The target is a serine protease inhibitor from the fungus Tulasnella sp. JGI-2019a, and the sequence shown may be only one domain of it.

Target sequence: MSIESGLYIVVNKANGHNIGRYPVEDRSLLPKRVMVLPQGVQAPMWIIEKKPDSNYTMKAGGAPASTQNSLLFVSLIDGIPPPAASWCITATPQHGENTYIIELDDKSAGWVVPDTNPDGGDLVQVQVKPLISTKSMPPQYPATELFTLIRIDRE

The binder is a minibinder of 89 residues, built from helices.

Starting design: SSDEEHLERLREIAKEFNELIKELREDAKEDGKLFRMLLVEAVSVRNQLVAYAESNGEIDDWKQVIDYFRKQLRKLREKRRRLREEAAQ

Backbone model:
Amino acid sequence: MSIESGLYIVVNKANGHNIGRYPVEDRSLLPKRVMVLPQGVQAPMWIIEKKPDSNYTMKAGGAPASTQNSLLFVSLIDGIPPPAASWCITATPQHGENTYIIELDDKSAGWVVPDTNPDGGDLVQVQVKPLISTKSMPPQYPATELFTLIRIDRE
Amino acid sequence: SSDEEHLERLREIAKEFNELIKELREDAKEDGKLFRMLLVEAVSVRNQLVAYAESNGEIDDWKQVIDYFRKQLRKLREKRRRLREEAAQ
Repeated sequence: MSIESGLYIVVNKANGHNIGRYPVEDRSLLPKRVMVLPQGVQAPMWIIEKKPDSNYTMKAGGAPASTQNSLLFVSLIDGIPPPAASWCITATPQHGENTYIIELDDKSAGWVVPDTNPDGGDLVQVQVKPLISTKSMPPQYPATELFTLIRIDRE
Repeated sequence: SSDEEHLERLREIAKEFNELIKELREDAKEDGKLFRMLLVEAVSVRNQLVAYAESNGEIDDWKQVIDYFRKQLRKLREKRRRLREEAAQ
């Protein structure tokens, strides 16, 4: 079943870390990076809204999720690239309850947490790359492409 | 100084956000889901504004920042107005 519009926490299945904007950002109005957050950082809230075409917008801090150079951002100003993206959120019940892949609406690419940090640093930006899956039915996805969406506005 | 004048403008916008947040809290009591989502967005943007106002000299273009937060406030008020109209029908 498709997810409802609401307030969510987004967690990567591979590492169990929350996904979102890091609390310490520069004070420009340029796009902000969407990161795999370290343990202990308060889980940021995502506003997910279902559009009439059944794709979604996803906002953090009032800014919609966008992508540039295969990386995940949120865009603060209309007209400054990258533009807000429209997202297709597909349930993957074979991987667990409330588990999803998150793709661009044309399904050319989706949210991927890197397996390794090539720079060796603590903070890793979420990537937007073509997803890998098996050819089986249902397809199997690596945990780095899987996200748990935890709804927080039901009570 | 002009920085003090710009900070006062941001503080004025923060007060307007606080009034909108009060209104949205009342709205959410009656018809909670969509107004609660809008409330969370308004609080998030107000908190960003406060962080910008508390920055110690990091703002290069005060006019752009002020215009951004004014635009965000206007968008949220417009969305609230539309939700109120739908709820009244």

The binder's second and third helices lie against one face of the target. Target strands supply Gly6, Leu7, Met45, Ile47, Glu49, Lys59 and Arg151; target loops supply Ser5, Arg27, Ser28, Leu29, Gly61, Leu76 and Asp78. In the starting design, binder Met37 and Val40 cover the greasy strand residues, while Tyr52 and Tyr68 sit on Leu29. Binder Glu41 pairs with target Lys59, Lys75 with Asp78, and Lys79 with Glu49.

All structures and outcomes here are computed, not measured; they are plausible but untested.

### Mutant 1: positions 37, 48 and 64

The changes were methionine 37 to glutamate, glutamine 48 to glutamate and glutamine 64 to isoleucine. Together they are predicted to be highly damaging, and the starting design remained the best design so far. Met37 had packed against target Ser5, Gly6, Leu7 and Glu49, Gln48 had hydrogen-bonded to the backbone of Gly61, and Gln64 had rested on Leu29. The model gave no reliable placement for the mutant, so its new contacts cannot be read. A negative charge at 37, close to target Glu49, probably contributed.

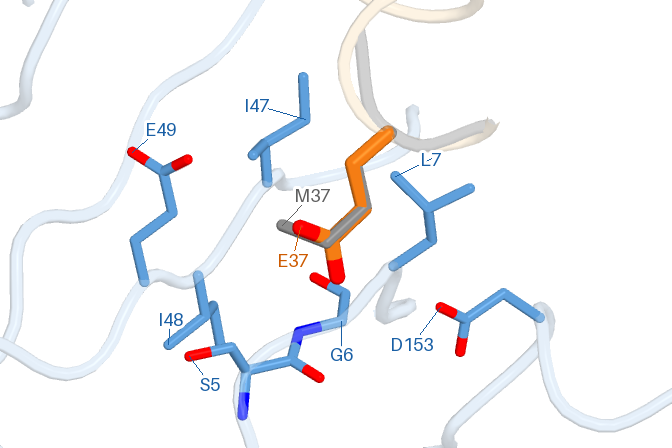
Methionine 37 to glutamate, laid onto the earlier design's pose, with the old side chain gray, the new one orange and target residues, including Leu7, Ile47 and Glu49, blue. In every panel, a dashed line is a polar contact in that particular model; some don't hold up in repeat predictions, and the text doesn't count them.

### Mutant 2: positions 41, 51 and 52

Here glutamate 41 became serine, alanine 51 became aspartate and tyrosine 52 became histidine. The mutant scored far below the best design so far, which was kept. Glu41 had packed on target Ile47 and formed a salt bridge with Lys59. Ala51 had only grazed Arg27, whereas Tyr52 had covered Arg27 and Leu29 and hydrogen-bonded to the backbone of Ser28. Again the predicted pose was too uncertain to interpret. Serine carries no charge to pair with Lys59, a likely part of the loss.

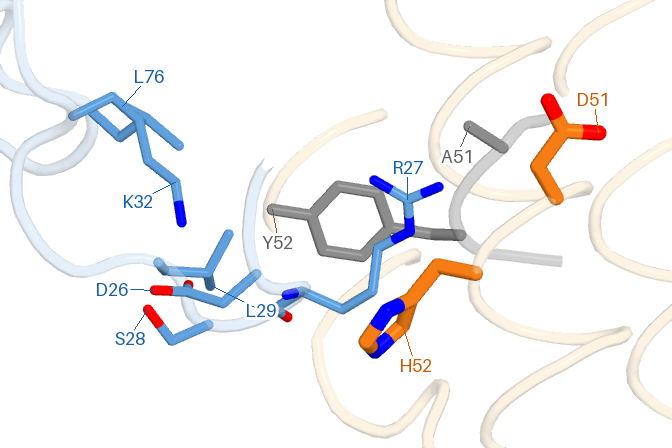
Tyrosine 52 to histidine and alanine 51 to aspartate, laid onto the earlier design's pose, near target Arg27, Ser28 and Leu29.

### Mutant 3: positions 41 and 52

This mutant combined glutamate 41 to glycine with tyrosine 52 to phenylalanine. The pair is expected to hurt binding badly, and the best design so far stood. Both positions had the same contacts as before: Glu41 with target Ile47 and Lys59, Tyr52 with Arg27, Leu29 and the Ser28 backbone. No trustworthy pose emerged. Glycine offers neither charge nor side-chain packing at 41, and this may have mattered, though phenylalanine 52 also lacks tyrosine's hydroxyl.

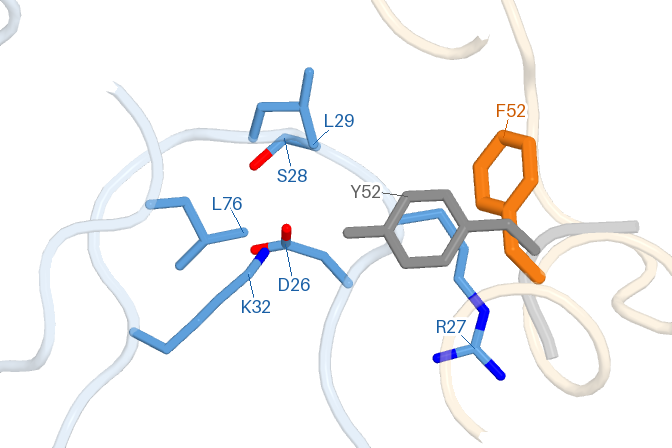
Tyrosine 52 to phenylalanine, laid onto the earlier design's pose, near target Arg27, Ser28 and Leu29.

### Mutant 4: positions 44 and 48

Serine 44 was changed to alanine and glutamine 48 to asparagine. The mutant scored above the starting design and became the best design so far, so both changes were carried forward. Ala44 still packed on target Gly61, as Ser44 had. Asn48 lost the hydrogen bond to the Gly61 backbone and made only light contact with Arg21 and Gly61. These contacts do not explain the gain, and the two changes were not separated.

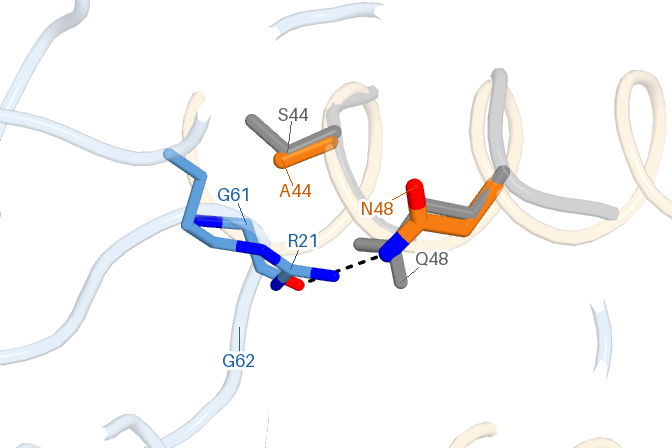
Glutamine 48 to asparagine and serine 44 to alanine, beside target Arg21, Gly61 and Gly62.

### Mutant 5: positions 48 and 68

Asparagine 48 was changed to tyrosine and tyrosine 68 to methionine. This is predicted to be strongly damaging, and neither change was kept. Tyr48 packed more fully on target Arg21 and Gly61 than Asn48 had. On the third helix, however, Met68 held only Leu29, where Tyr68 had reached both Leu29 and Leu76. Binder Glu58 also lost its packing on Arg27. The lost contact with Leu76 is one plausible cause.

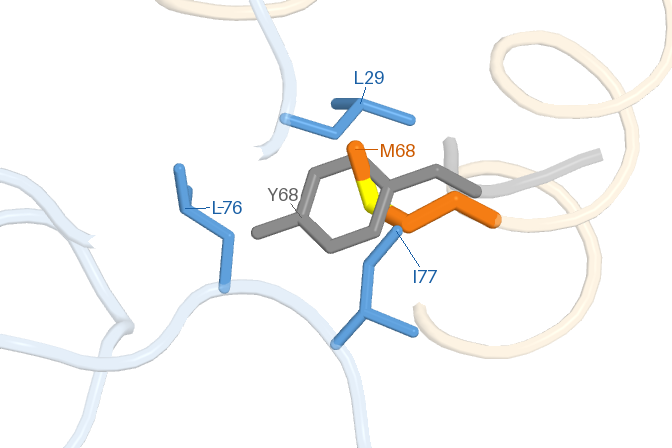
Tyrosine 68 to methionine, beside target Leu29, Leu76 and Ile77.

### Mutant 6: positions 33, 44 and 68

The changes were lysine 33 to serine, alanine 44 to histidine and tyrosine 68 to phenylalanine. The set is predicted to be advantageous, and all three entered the best design so far. Lys33 had hydrogen-bonded to the backbone of target Ser5 but sat near the like-charged Arg151; Ser33 made no steady contact. His44 kept the packing on Gly61. Phe68 covered Leu29 and Leu76 and added Ile77. That wider greasy contact may explain part of the gain.

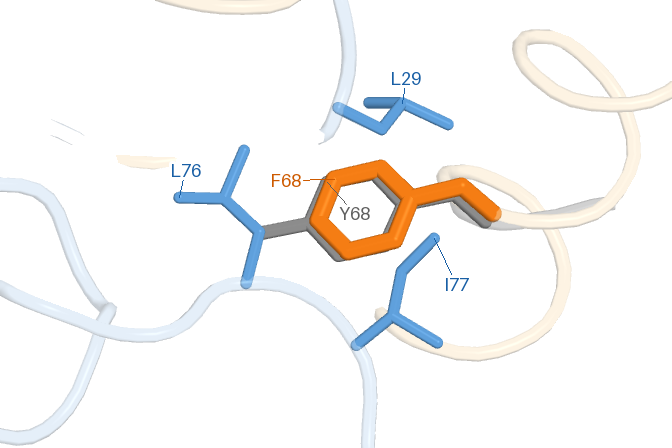
Tyrosine 68 to phenylalanine, beside target Leu29, Leu76 and Ile77.

### Mutant 7: positions 44, 51 and 55

Histidine 44 became alanine, alanine 51 became lysine and serine 55 became glycine. The mutant scored far below the best design so far and was dropped. Ala44 still packed on target Gly61, and Lys51 gained a hydrogen bond to the Pro23 backbone. Gly55 exchanged packing on Arg27 for a hydrogen bond from its own backbone, and the backbones of Tyr52, Asn56 and Gly57 gained similar bonds to Arg27. The one contact lost elsewhere was Met37 on Leu7, which hardly seems enough to explain so large a drop.

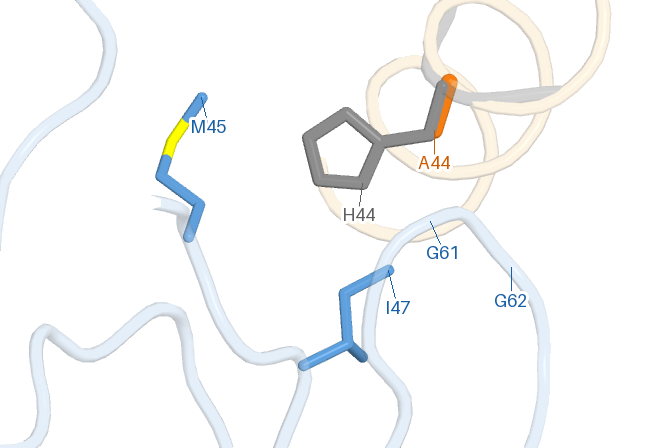
Histidine 44 to alanine, beside target Met45, Ile47, Gly61 and Gly62.

### Mutant 8: positions 36, 51 and 64

This mutant carried arginine 36 to proline, alanine 51 to glutamate and glutamine 64 to serine. It is expected to hurt severely, so the best design so far was unchanged. Arg36 had packed on target Leu7, Ala51 had brushed Arg27 and Gln64 had packed on Leu29. The model could not place the mutant with confidence. Proline fits poorly within a helix, which is where position 36 lies, so it is a likely contributor.

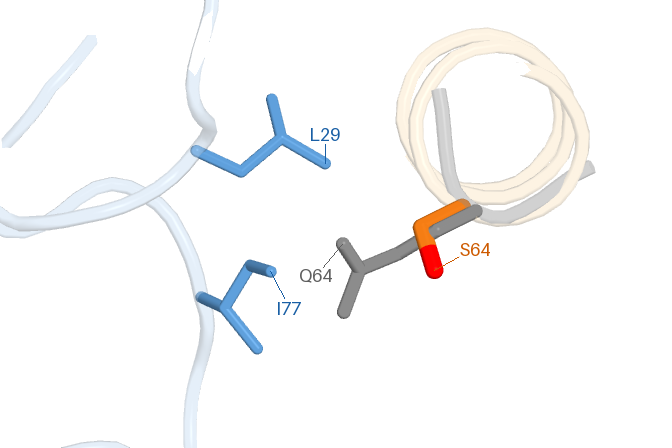
Glutamine 64 to serine, laid onto the earlier design's pose, near target Leu29 and Ile77.

### Mutant 9: positions 41 and 68

Glutamate 41 was changed to aspartate and phenylalanine 68 to methionine. Despite their modest appearance, the changes are predicted to be very damaging, and they were discarded. Asp41 kept both the packing on target Ile47 and the salt bridge with Lys59. Met68 still touched Leu29, Leu76 and Ile77. Even the unfavorable closeness of binder Lys79 to target Lys59 disappeared. The contacts therefore leave the drop unexplained; the loss of an aromatic ring at 68 is one possibility.

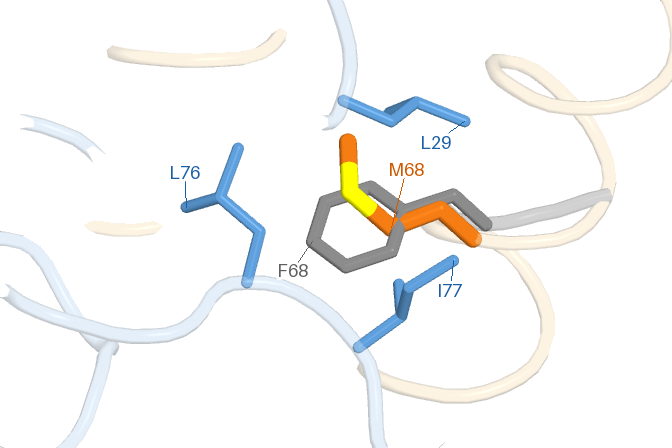
Phenylalanine 68 to methionine, beside target Leu29, Leu76 and Ile77.

### Mutant 10: positions 44, 51 and 52

The changes were histidine 44 to asparagine, alanine 51 to aspartate and tyrosine 52 to leucine. The mutant scored below the best design so far, by a clear but not extreme margin, and was not kept. Asn44 packed on target Gly61 and Gly62, and Asp51 only skimmed Arg27, as Ala51 had. Leu52 held Leu29 but lost Arg27 and the hydrogen bond to the Ser28 backbone. Leucine cannot replace tyrosine's polar group, a probable part of the cost.

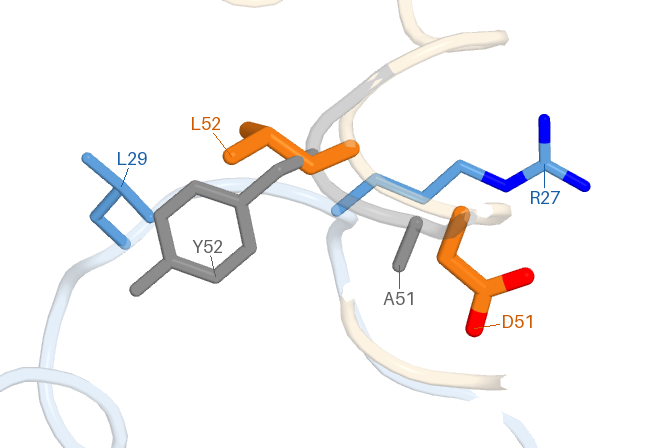
Tyrosine 52 to leucine and alanine 51 to aspartate, with the old binder laid onto the new pose, near target Arg27 and Leu29.

### Mutant 11: positions 65 and 72

Valine 65 was changed to leucine and glutamine 72 to tryptophan. Both were rejected, as the pair is predicted to be highly damaging. Leu65 packed on target Leu29 just as Val65 had. Trp72 swapped a faint touch on Leu76 for packing on Gly62 and Ala63. More contact did not bring a better prediction, and nothing in the contacts shows why.

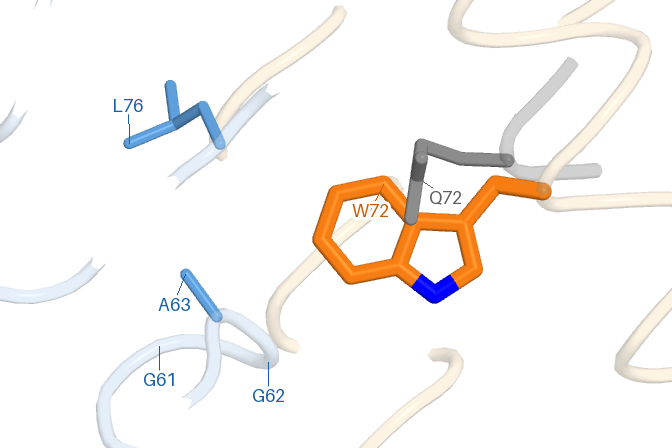
Glutamine 72 to tryptophan, beside target Gly61, Gly62, Ala63 and Leu76.

### Mutant 12: positions 68 and 75

This mutant joined phenylalanine 68 to tryptophan with lysine 75 to arginine. It scored far below the best design so far, which stayed in place. Trp68 kept target Leu29, Leu76 and Ile77 and added a hydrogen bond to the Leu76 backbone. Arg75, however, lost the salt bridge that Lys75 had made with Asp78 and lay near the like-charged Lys59. That poorer charge pairing probably contributed, although the larger ring at 68 was not tested separately.

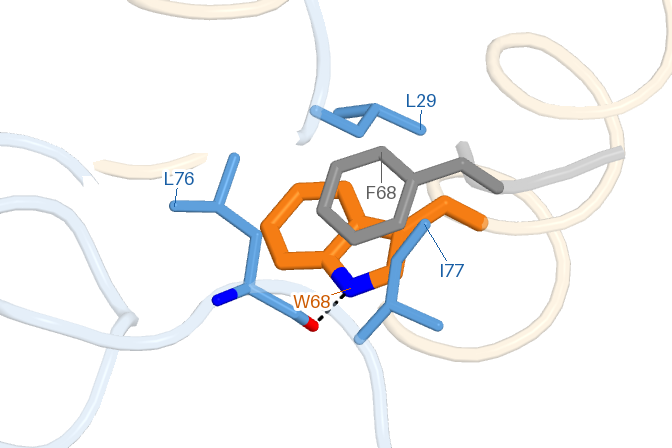
Phenylalanine 68 to tryptophan, beside target Leu29, Leu76 and Ile77.

### Mutant 13: positions 44 and 51

Histidine 44 became isoleucine and alanine 51 became aspartate. The pair is expected to hurt greatly and was not carried forward. Ile44 still packed on target Gly61. Asp51 formed a salt bridge with Arg27, and the Tyr52 side chain gained a hydrogen bond to the Arg27 backbone. Against these gains, Met37 lost Leu7 and Val40 lost Ile47. The weakened greasy contact may have outweighed the new polar ones.

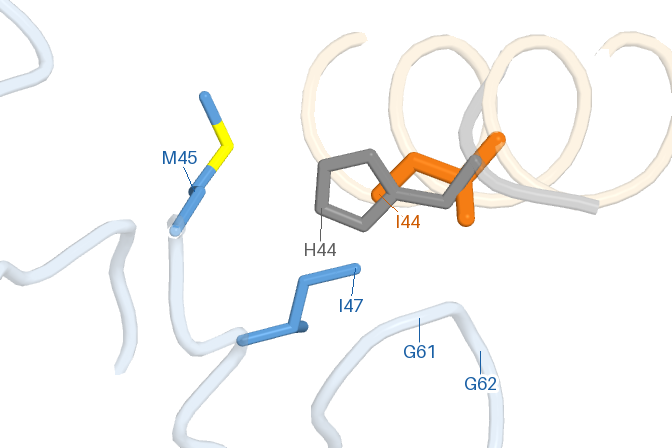
Histidine 44 to isoleucine, beside target Met45, Ile47, Gly61 and Gly62.

### Mutant 14: positions 36 and 40

Arginine 36 was changed to asparagine and valine 40 to glycine. The mutant is predicted to be severely damaging, leaving the best design so far as it was. Arg36 had packed on target Leu7, and Val40 on Leu7, Met45 and Ile47. No dependable pose was obtained. Glycine has no side chain to cover those three greasy residues, which likely accounts for some of the loss.

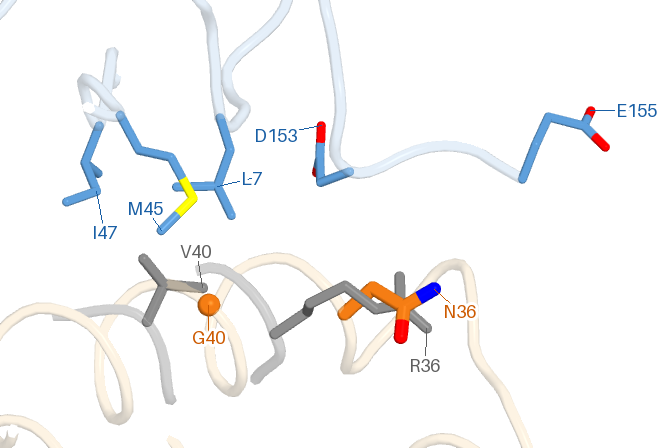
Valine 40 to glycine and arginine 36 to asparagine, laid onto the earlier design's pose, near target Leu7, Met45, Ile47 and Asp153.

### Mutant 15: positions 43 and 44

Valine 43 was changed to glutamine and histidine 44 to glycine. The mutant scored above the best design so far and replaced it, with both changes retained. Position 43 made no steady target contact before or after. Gly44 touched target Gly61 and Gly62 only lightly, but its neighbors gained: Val45 packed on Gly62, Asn48 hydrogen-bonded to Arg21, and the Tyr52 backbone bonded to that of Arg27. These gains may underlie the improvement, though the two changes were not separated.

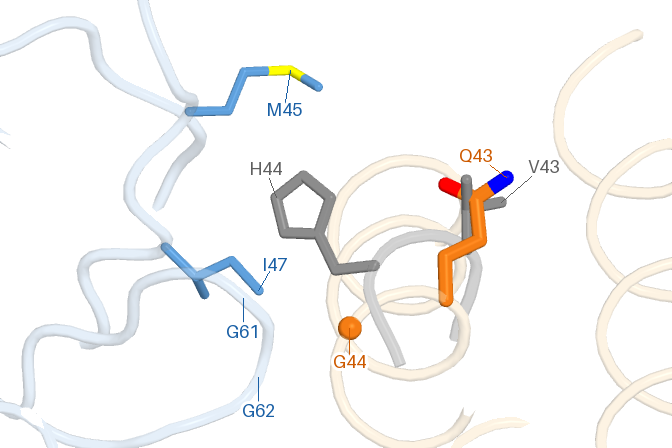
Histidine 44 to glycine and valine 43 to glutamine, beside target Met45, Ile47, Gly61 and Gly62.

### Mutant 16: positions 64 and 69

Glutamine 64 and phenylalanine 69 were both changed to arginine. The mutant scored plainly below the best design so far and was set aside. Gln64 had hydrogen-bonded to the backbone of target Asp78; Arg64 bonded to that of Gly79 instead. Phe69 had packed on Leu29, whereas Arg69 bonded to the Leu76 backbone. Phe68 also lost Leu76, and Tyr52 lost its backbone bond to Arg27. Replacing a greasy ring with a charged chain beside Leu29 was probably unfavorable.

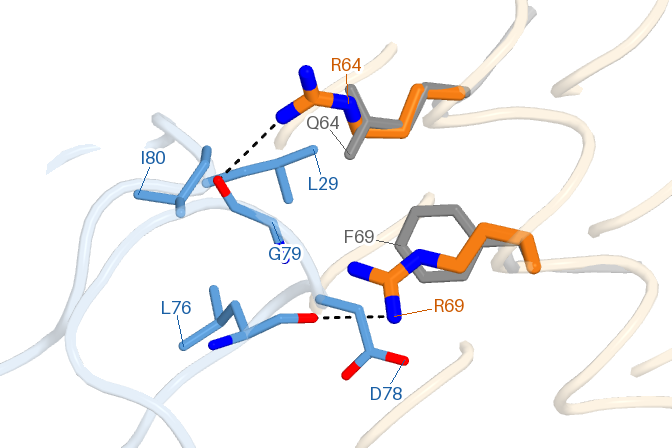
Glutamine 64 to arginine and phenylalanine 69 to arginine, beside target Leu29, Leu76, Asp78 and Gly79.

### The overall best design

Mutant 15 remained the best. It differs from the starting design by serine 33, glutamine 43, glycine 44, asparagine 48 and phenylalanine 68, and is predicted to be far better than that start.

Final design: SSDEEHLERLREIAKEFNELIKELREDAKEDGSLFRMLLVEAQGVRNNLVAYAESNGEIDDWKQVIDFFRKQLRKLREKRRRLREEAAQ

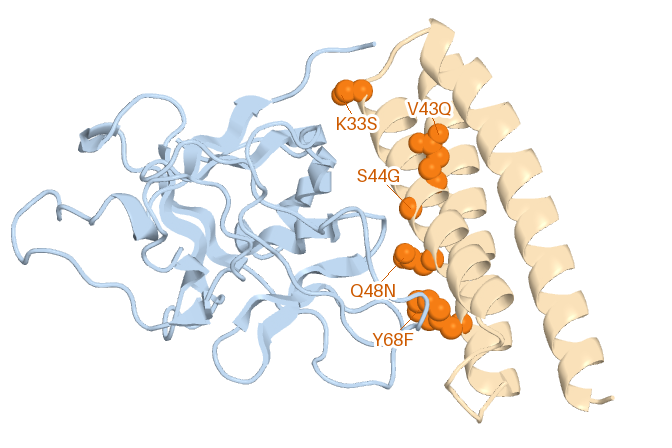
The whole final complex, with the target pale blue, the binder pale orange and the side chains that differ from the start shown as orange spheres.

### What this target wants from a binder

The predictions favor a greasy core. Binder Met37 and Val40 should stay hydrophobic to cover target Leu7, with Val40 also reaching Met45 and Ile47. Phe68 and Phe69 serve Leu76, Ile77 and Leu29; methionine or tryptophan at 68, and arginine at 69, appeared only in losing mutants.

Around that core, specific polar groups seem to matter. Glutamate 41 pairs with Lys59, and serine, glycine and aspartate there all accompanied large losses. Tyrosine 52 was never replaced successfully by histidine, phenylalanine or leucine. Glutamine 64 bonds to the Asp78 backbone, and arginine 36 both packs on Leu7 and bonds to the Asp153 backbone.

Near Gly61 and Gly62, glycine 44 and the short, polar asparagine 48 are favored. Serine, alanine and histidine at 44 each featured in an earlier best design, so that preference is loose. Alanine 51 is best left alone: lysine, aspartate and glutamate all came with losses, even when new polar contacts formed.

The predictions advise against proline in the contact helix, charge in the greasy core, and extra bulk added merely to gain contacts. Every mutant combined at least two changes, so these are preferences of whole combinations, not proven effects of single residues.